Q: What is the target?

A: It is adenine phosphoribosyltransferase from Bacillota, a purine salvage enzyme, or possibly one domain of it.

Q: The target's sequence is: MCRVAPEIVKRLPEVDAIVSAEAKGIPLVHEVSRLLGMNYFVARKSIKPYMENPLTVEVESITTQKKQLLCLNGIDAQKIKGKRVALIDDVISTGSSIAALEKLVEKAGGIVAAKAAILAEGDAVNRTDIIYLEELPLFTD

The starting design, an 83-residue minibinder, is: MSFRQLVRRYRRLARIVRRYERTDPPLSDRYDLQNRIYRVEMKTKRFEKRNPKLKKKAKKLYFRLVRARIAARDMIFFYFMYN

The two are predicted to dock like this:
């Protein structure tokens, strides 16, 4: 049984939908959405052939120093419009990925009401605008 | 630390990442692995700054270490998902 999903649910404000990015966070988001009885939507890392009117943002990749894409099917954007949205990811670190998700939801006309993850890495532990369950410290000594 | 020593440490740590992906280790081992990779990652970044003649090679190694650290971080995330 996924114990972290109920802990996220307890900490969320009232929301109408959940948005995440592919792929590692999807099992968490699926369970959170099931517990809340609401839909979730997944931003993809490339435009797919059957997307209609996709929304896109760019984000910096820490693994390649190349820009990455996050995109949302326009059909999903229509379902998000006017809704209060929780952003849920596996980890919040520099915050660039969660900020890109926030831009996508705002482009869709949604309202970002919460930003949550299981892990906050490094300086993210000091953010007051996120919800997290565990710290992931970075040591160099 | 020499570049050769950094490469050797990376290769050892990468093998441990692959082994841990198969063996489902305890949480403390996952944190330890992630921290060990991060330390070598930062040493490689400093080496890059100090050694312009090897900048390309050091930068390539740095990104390999970043990818290995994220693999270890994923194992920490999945521990919390399943336990």
């Amino acid at each position: 049984m996924c114990r972290v999903a109920p802990e996220i649910v307890k900490r969320l404000p009232e929301v109408d939908a959940i948005v995440s990015a592919e792929a590692k966070g999807i099992p968490l988001v699926h369970e959170v959405s099931r517990l809340l009885g609401m839909n979730y939507f997944v931003a993809r890392k490339s435009i797919k052939p059957y997307m209609e009117n996709p929304l896109t943002v760019e984000v910096e990749s820490i693994t390649t120093q190349k820009k990455q894409l996050l995109c949302l099917n326009g059909i999903d954007a229509q379902k998000i419009k006017g809704k209060r949205v929780a952003l849920i990811d596996d980890v919040i670190s520099t915050g660039s990925s969660i900020a890109a998700l926030e831009k996508l939801v705002e482009k869709a006309g949604g309202i970002v009401a919460a930003k949550a993850a299981i892990l906050a890495e490094g300086d993210a532990v000091n953010r007051t605008d996120i919800i997290y369950l565990e710290e992931l410290p970075l040591f160099t000594d | 630390m020499s570049f050769r020593q950094l490469v050797r440490r990376y290769r050892r740590l990468a093998r441990i990442v692959r082994r841990y992906e198969r063996t489902d280790p305890p949480l403390s081992d996952r944190y330890d692995l992630q921290n060990r990779i991060y330390r070598v990652e930062m040493k490689t970044k400093r080496f890059e700054k100090r050694n312009p003649k090897l900048k390309k090679k050091a930068k390539k190694l740095y990104f390999r270490l970043v990818r290995a650290r994220i693999a270890a971080r994923d194992m920490i995330f999945f521990y919390f998902m399943y336990n």

Where do they meet?

A: The binder's second and third helices lie against target loops around Lys24, Ile62 to Thr64, Asp90 and Leu138 to Thr140, and strands carrying Leu119, Glu121 and Leu136. The site mixes nonpolar and charged side chains. Everything said here about structure and binding is computed, not measured. Each mutant alters the binder and is compared with the parent, the best design so far.

Q: What happens with Lys59Ser and Arg67Tyr together?

A: Predicted affinity is far lower. In the parent, Lys59 rests against the target's Gln65, and Arg67 hydrogen-bonds to the backbone of target Thr63. Both long, positive side chains on helix 3 are replaced, and the mutant has no reliable placement, so neither mutation can be singled out.

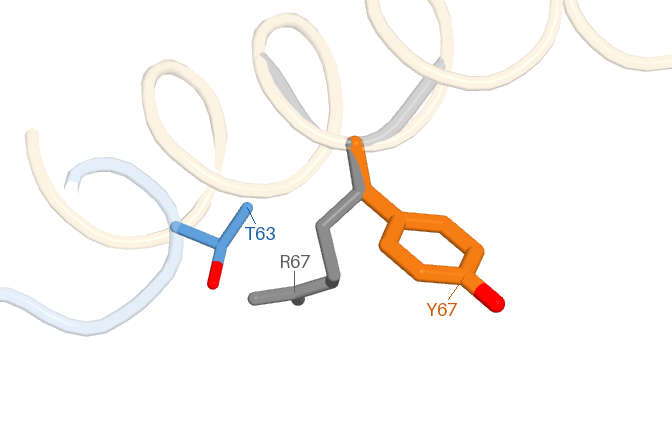
Arg67Tyr is overlaid on the parent's pose near target Thr63, with the old side chain gray, the new one orange and target residues blue. Here and below, any dashes link polar atoms that lie close in one sampled model; the text counts only contacts that most of the models share.

Q: And Arg73Lys, on the same helix?

A: The modelled interaction gets much weaker. Arg73 lies against the target's Val91 and Leu136 and forms a salt bridge with its Glu121. With lysine, the binder's position becomes uncertain, which suggests that positive charge alone is not enough here.

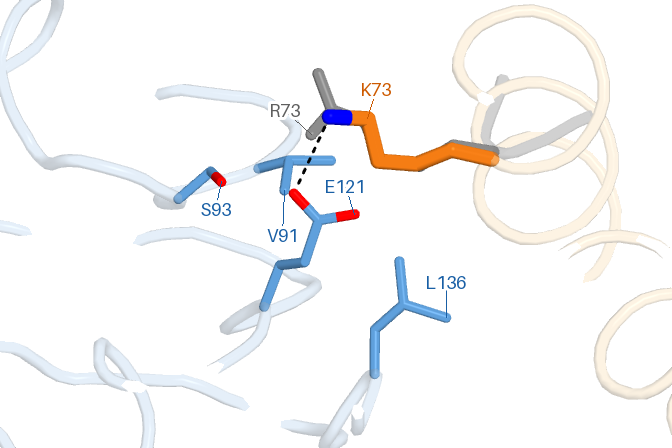
Arg73Lys is shown with target Val91, Ser93, Glu121 and Leu136.

Q: What about Arg73Asn with Phe80Tyr?

A: This mutant ranks lower. Asparagine is short and uncharged, while tyrosine adds a hydroxyl to a helix 3 ring that sits against the target's Ile118, Leu119 and Glu134. No dependable complex emerges, and either mutation could be responsible.

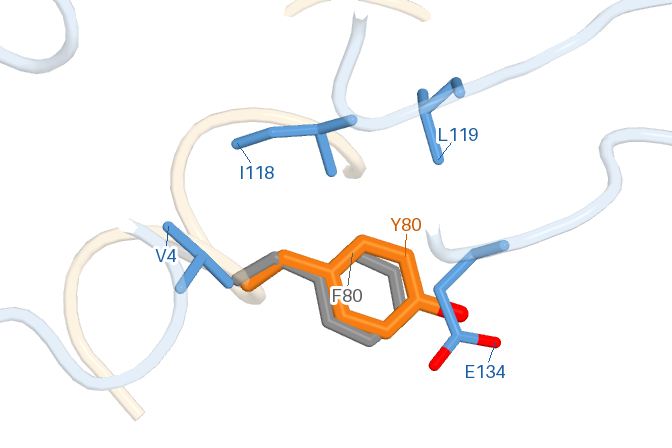
Phe80Tyr is overlaid on the parent's pose near target Val4, Ile118, Leu119 and Glu134.

Q: What does Phe80His do alone?

A: Predicted affinity decreases sharply, and the binding arrangement is no longer well defined. Histidine is smaller and more polar than phenylalanine, so it may be a poor partner for the target's nonpolar Ile118 and Leu119.

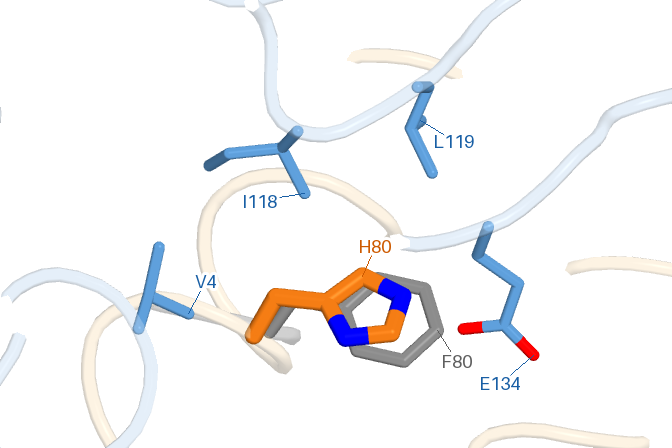
Phe80His is shown with target Val4, Ile118, Leu119 and Glu134.

Q: How does Asp74Gln fare?

A: It ranks far lower. Asp74, on helix 3, forms a salt bridge with the target's Lys24 but also sits near the like charge of target Asp90. Glutamine removes both the attraction and the repulsion, and no convincing pose remains. The attraction probably matters more.

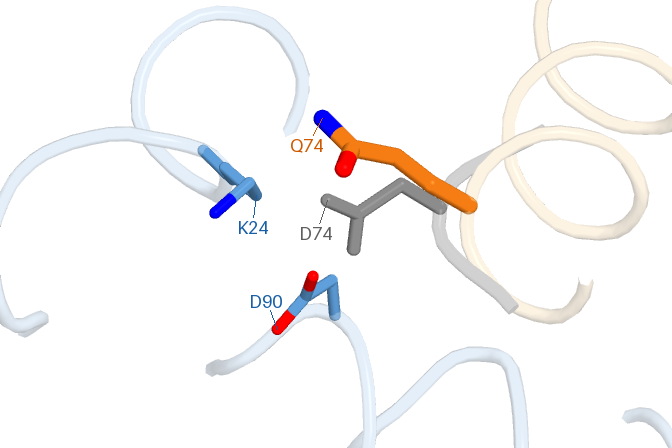
Asp74Gln is shown with target Lys24 and Asp90.

Q: What about Arg73Ile?

A: Predicted affinity is essentially unchanged, and the parent stays. Isoleucine keeps the contact with target Leu136 but gives up Val91 and the Glu121 salt bridge. That bridge is therefore not indispensable, though the contacts do not explain what makes up for it.

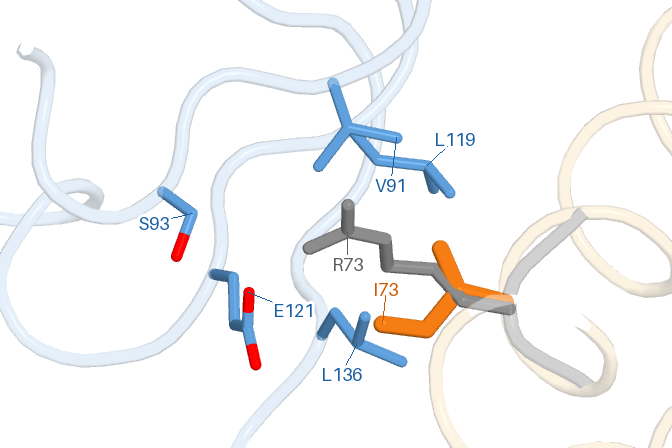
Arg73Ile is shown with target Val91, Ser93, Leu119, Glu121 and Leu136.

Q: What does Gln34Ala do on helix 2?

A: The modelled interaction gets stronger, and this mutant becomes the parent. Alanine touches the target's Leu136, as glutamine does. Nearby, the binder's Asn35 gains a hydrogen bond to the backbone of target Pro137 and a contact with Leu138, and binder Tyr31 now leans on target Glu135. Binder Phe80 loses touch with target Leu119. Removing glutamine may let helix 2 settle more favorably.

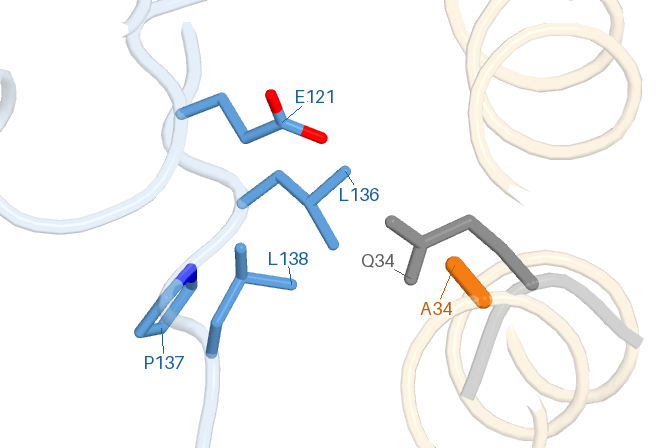
Gln34Ala is shown with target Glu121, Leu136, Pro137 and Leu138.

Q: And Ile76Met?

A: Predicted affinity decreases. Both side chains reach from helix 3 to the target's Leu119 and Leu136, but binder Tyr31 loses target Glu135 and binder Phe63 loses target Thr64. The longer, more flexible methionine may shift how the binder sits.

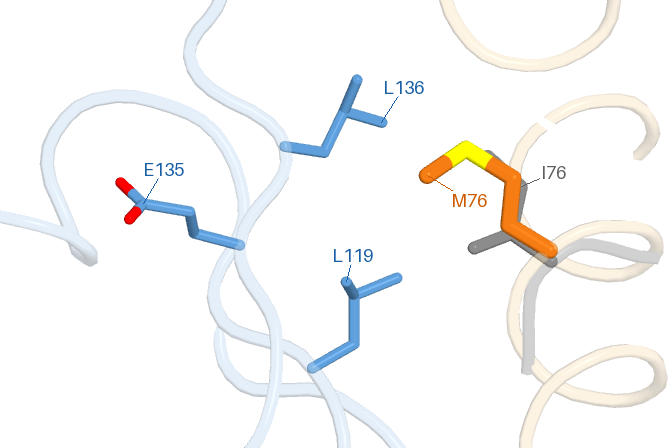
Ile76Met is shown with target Leu119, Glu135 and Leu136.

Q: What comes of Ala34Leu with Arg73Glu?

A: The mutant ranks far lower and cannot be placed with confidence. Leucine adds bulk where alanine meets target Leu136, and glutamate puts a negative charge where arginine pairs with target Glu121. Repulsion is plausible, but the two effects cannot be separated.

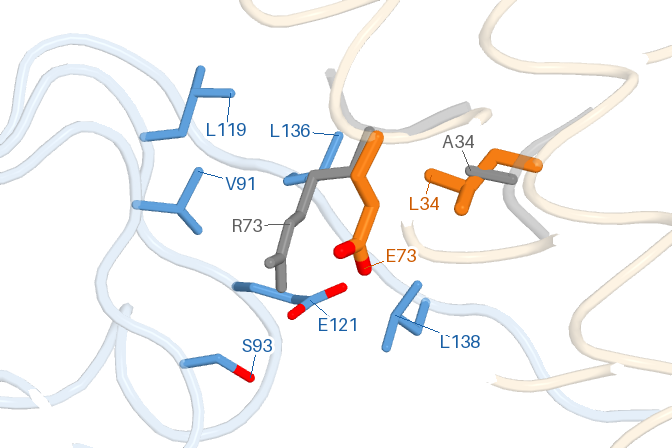
Arg73Glu and Ala34Leu are shown with target Val91, Ser93, Leu119, Glu121, Leu136 and Leu138.

Q: And Asn35Gln with Arg73Met?

A: Predicted affinity is much lower, with no trustworthy pose. The parent's Asn35 hydrogen-bonds to the target backbone at Pro137 and Phe139. Glutamine extends that amide's reach, while methionine removes the charge facing target Glu121. This pair alone cannot show which mutation matters.

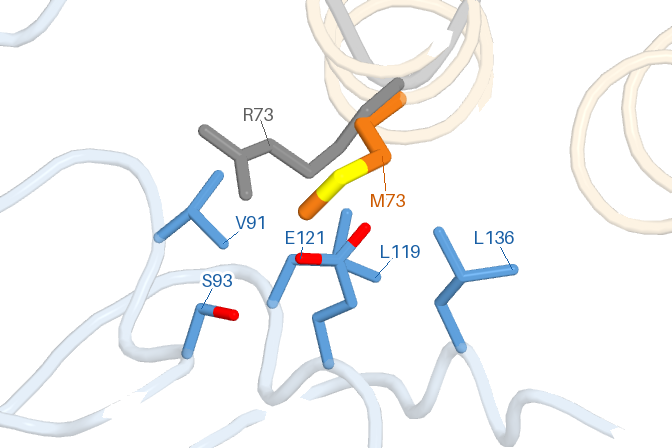
Arg73Met is overlaid on the parent's pose near target Val91, Ser93, Leu119, Glu121 and Leu136.

Q: How does Arg73Leu compare?

A: The modelled interaction gets far weaker, and the binder's placement is unresolved. Leucine cannot pair with target Glu121, but neither can isoleucine, which is tolerated in the earlier parent. Shape or the change of parent may matter; the contacts do not say.

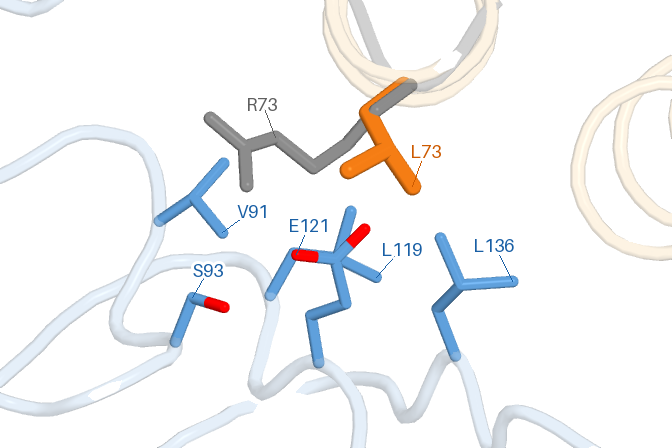
Arg73Leu is overlaid on the parent's pose near target Val91, Ser93, Leu119, Glu121 and Leu136.

Q: What about Met42Thr, on helix 2?

A: It ranks about level with the parent and is not carried forward. Threonine touches the target's last residue, Thr140, just as methionine does, although binder Arg39 loses its contact there. This edge of the interface seems fairly tolerant.

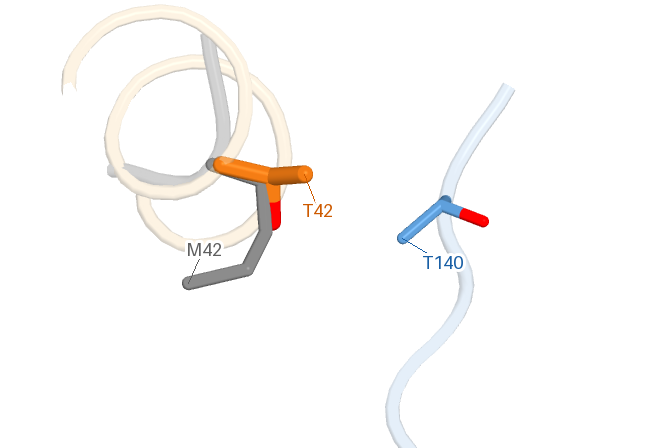
Met42Thr is shown with target Thr140.

Q: What does Arg73His give?

A: Predicted affinity decreases steeply, leaving no clear binding arrangement. Histidine's short, mostly neutral ring may neither reproduce arginine's reach to target Glu121 nor fit against Leu136 as isoleucine does.

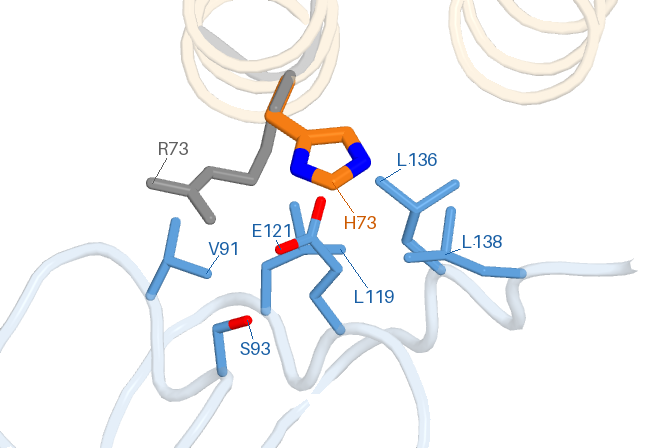
Arg73His is overlaid on the parent's pose near target Val91, Ser93, Leu119, Glu121, Leu136 and Leu138.

Q: And Arg73Met by itself?

A: It ranks far lower, again without a reliable pose. A long, uncharged chain apparently cannot stand in for arginine among the target's Val91, Glu121 and Leu136. This mutation alone is enough to account for the result of its pairing with Asn35Gln.

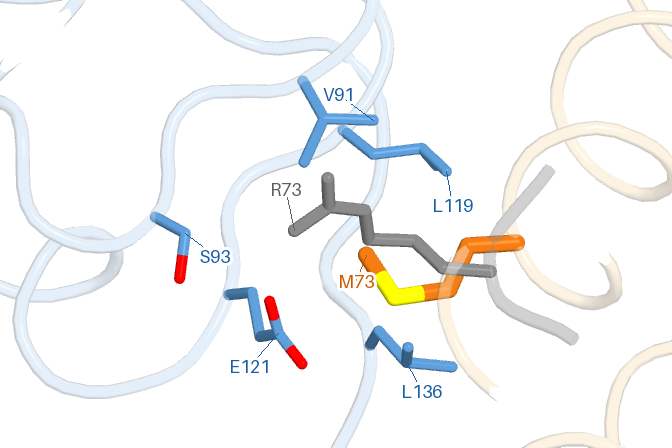
Arg73Met is shown with target Val91, Ser93, Leu119, Glu121 and Leu136.

Q: What happens with Phe77Tyr, on helix 3?

A: Predicted affinity increases, making this the new parent. Tyrosine keeps phenylalanine's contacts with the target's Asp90 and Ile118, and also lies against Lys24 and hydrogen-bonds to its backbone. Binder Met81 loses contact with target Ile118. The added hydroxyl probably helps by finding a polar partner while the ring stays packed.

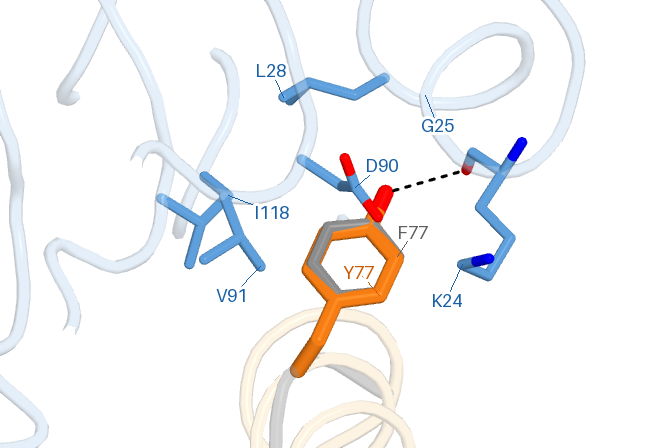
Phe77Tyr is shown with target Lys24, Gly25, Leu28, Asp90, Val91 and Ile118.

Q: And Asn35Ser?

A: Predicted affinity is lower. Asparagine hydrogen-bonds to the target backbone at Pro137 and Phe139 and touches Leu138, whereas serine makes no lasting contact, probably because it is too short. Binder Tyr31 also loses target Glu135, though binder Phe80 regains target Leu119.

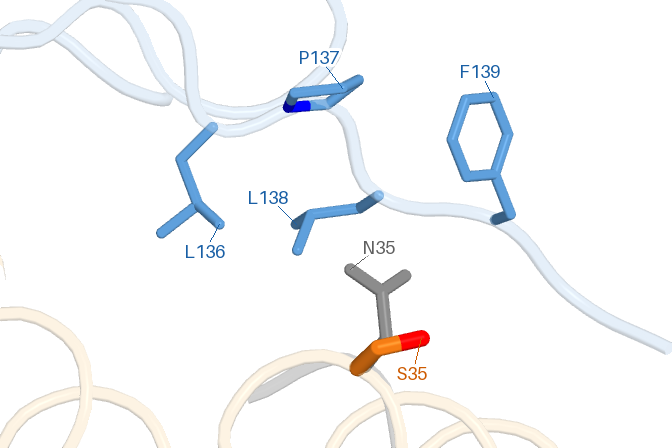
Asn35Ser is shown with target Leu136, Pro137, Leu138 and Phe139.

Q: What about Arg69Lys with Tyr77Ala?

A: The modelled interaction gets much weaker. On helix 3, lysine keeps Arg69's salt bridge with target Glu121 but loses its contact with Leu138. Alanine gives up the hydrogen bond to target Lys24 and only grazes Asp90, Val91, Ile118 and Leu119. Binder Met81 regains target Ile118, but helix 2 loses contacts with target Glu135 and Thr140. The missing ring is a likely cause, though neither mutation is tested alone.

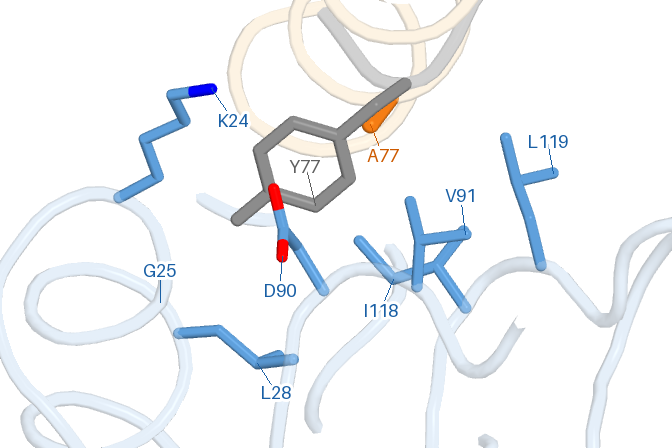
Tyr77Ala is shown with target Lys24, Gly25, Leu28, Asp90, Val91, Ile118 and Leu119.

Q: How do Ala34His and Asn35Gln fare together?

A: The mutant ranks higher and replaces the parent. Histidine keeps the contact with target Leu136 and adds a hydrogen bond to Glu121. Glutamine rests on target Phe139 and retains the hydrogen bond to its backbone, but lets go of Pro137 and Leu138. Elsewhere, binder Phe80 regains target Leu119, while binder Tyr31, Met42 and Arg69 lose their packing against target Glu135, Thr140 and Leu138, respectively. The new bond to Glu121 may help, but the gain belongs to the pair.

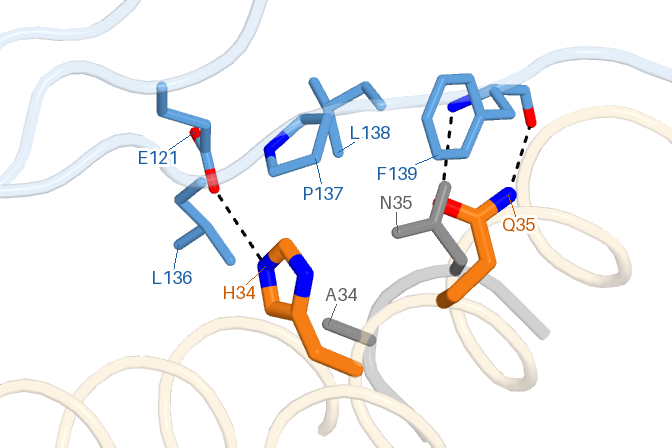
Asn35Gln and Ala34His are shown with target Glu121, Leu136, Pro137, Leu138 and Phe139.

Q: Which design is best overall?

A: That mutant, which differs from the start by Gln34His, Asn35Gln and Phe77Tyr. It ranks far higher than the starting design, and its interface is predicted with confidence.

Its sequence is: MSFRQLVRRYRRLARIVRRYERTDPPLSDRYDLHQRIYRVEMKTKRFEKRNPKLKKKAKKLYFRLVRARIAARDMIYFYFMYN

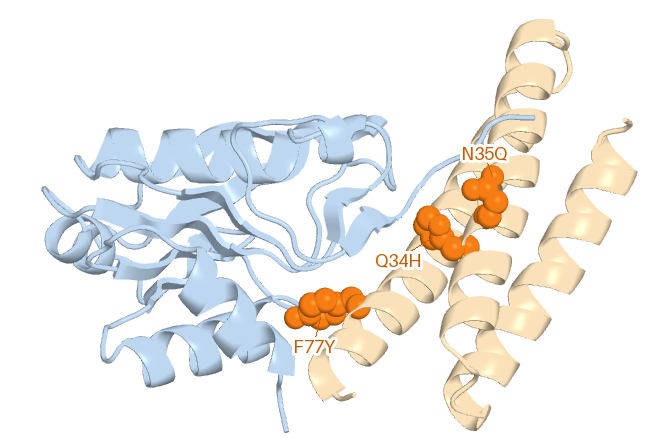
The final complex has the target pale blue, the binder pale orange and the side chains that differ from the start as orange spheres.

Q: What does this target want from a binder?

A: On helix 3, the predictions favor an acid at 74 facing target Lys24, a tyrosine at 77 bonding to that lysine's backbone, and nonpolar Ile76 and Phe80 against the target's Ile118, Leu119 and Leu136. Binder Arg69 and Arg73 pair with target Glu121. Binder Phe63, Val66, Arg67 and Ile70 cover the target loop around Thr63, though none is tested alone.

On helix 2, they favor histidine at 34, reaching target Glu121, combined with glutamine at 35, whose amide reaches the backbone of target Phe139. Alanine at 34 also outranks the original glutamine. Binder Tyr31 and Tyr38 flank these positions, while 42 accepts methionine or threonine.

The predictions argue against neutralizing Asp74, shortening 35 to serine, placing methionine at 76 or histidine at 80, and probably removing the ring at 77. Arg73 is best kept: among the replacements tried, only isoleucine holds its predicted affinity, and even lysine ranks far lower.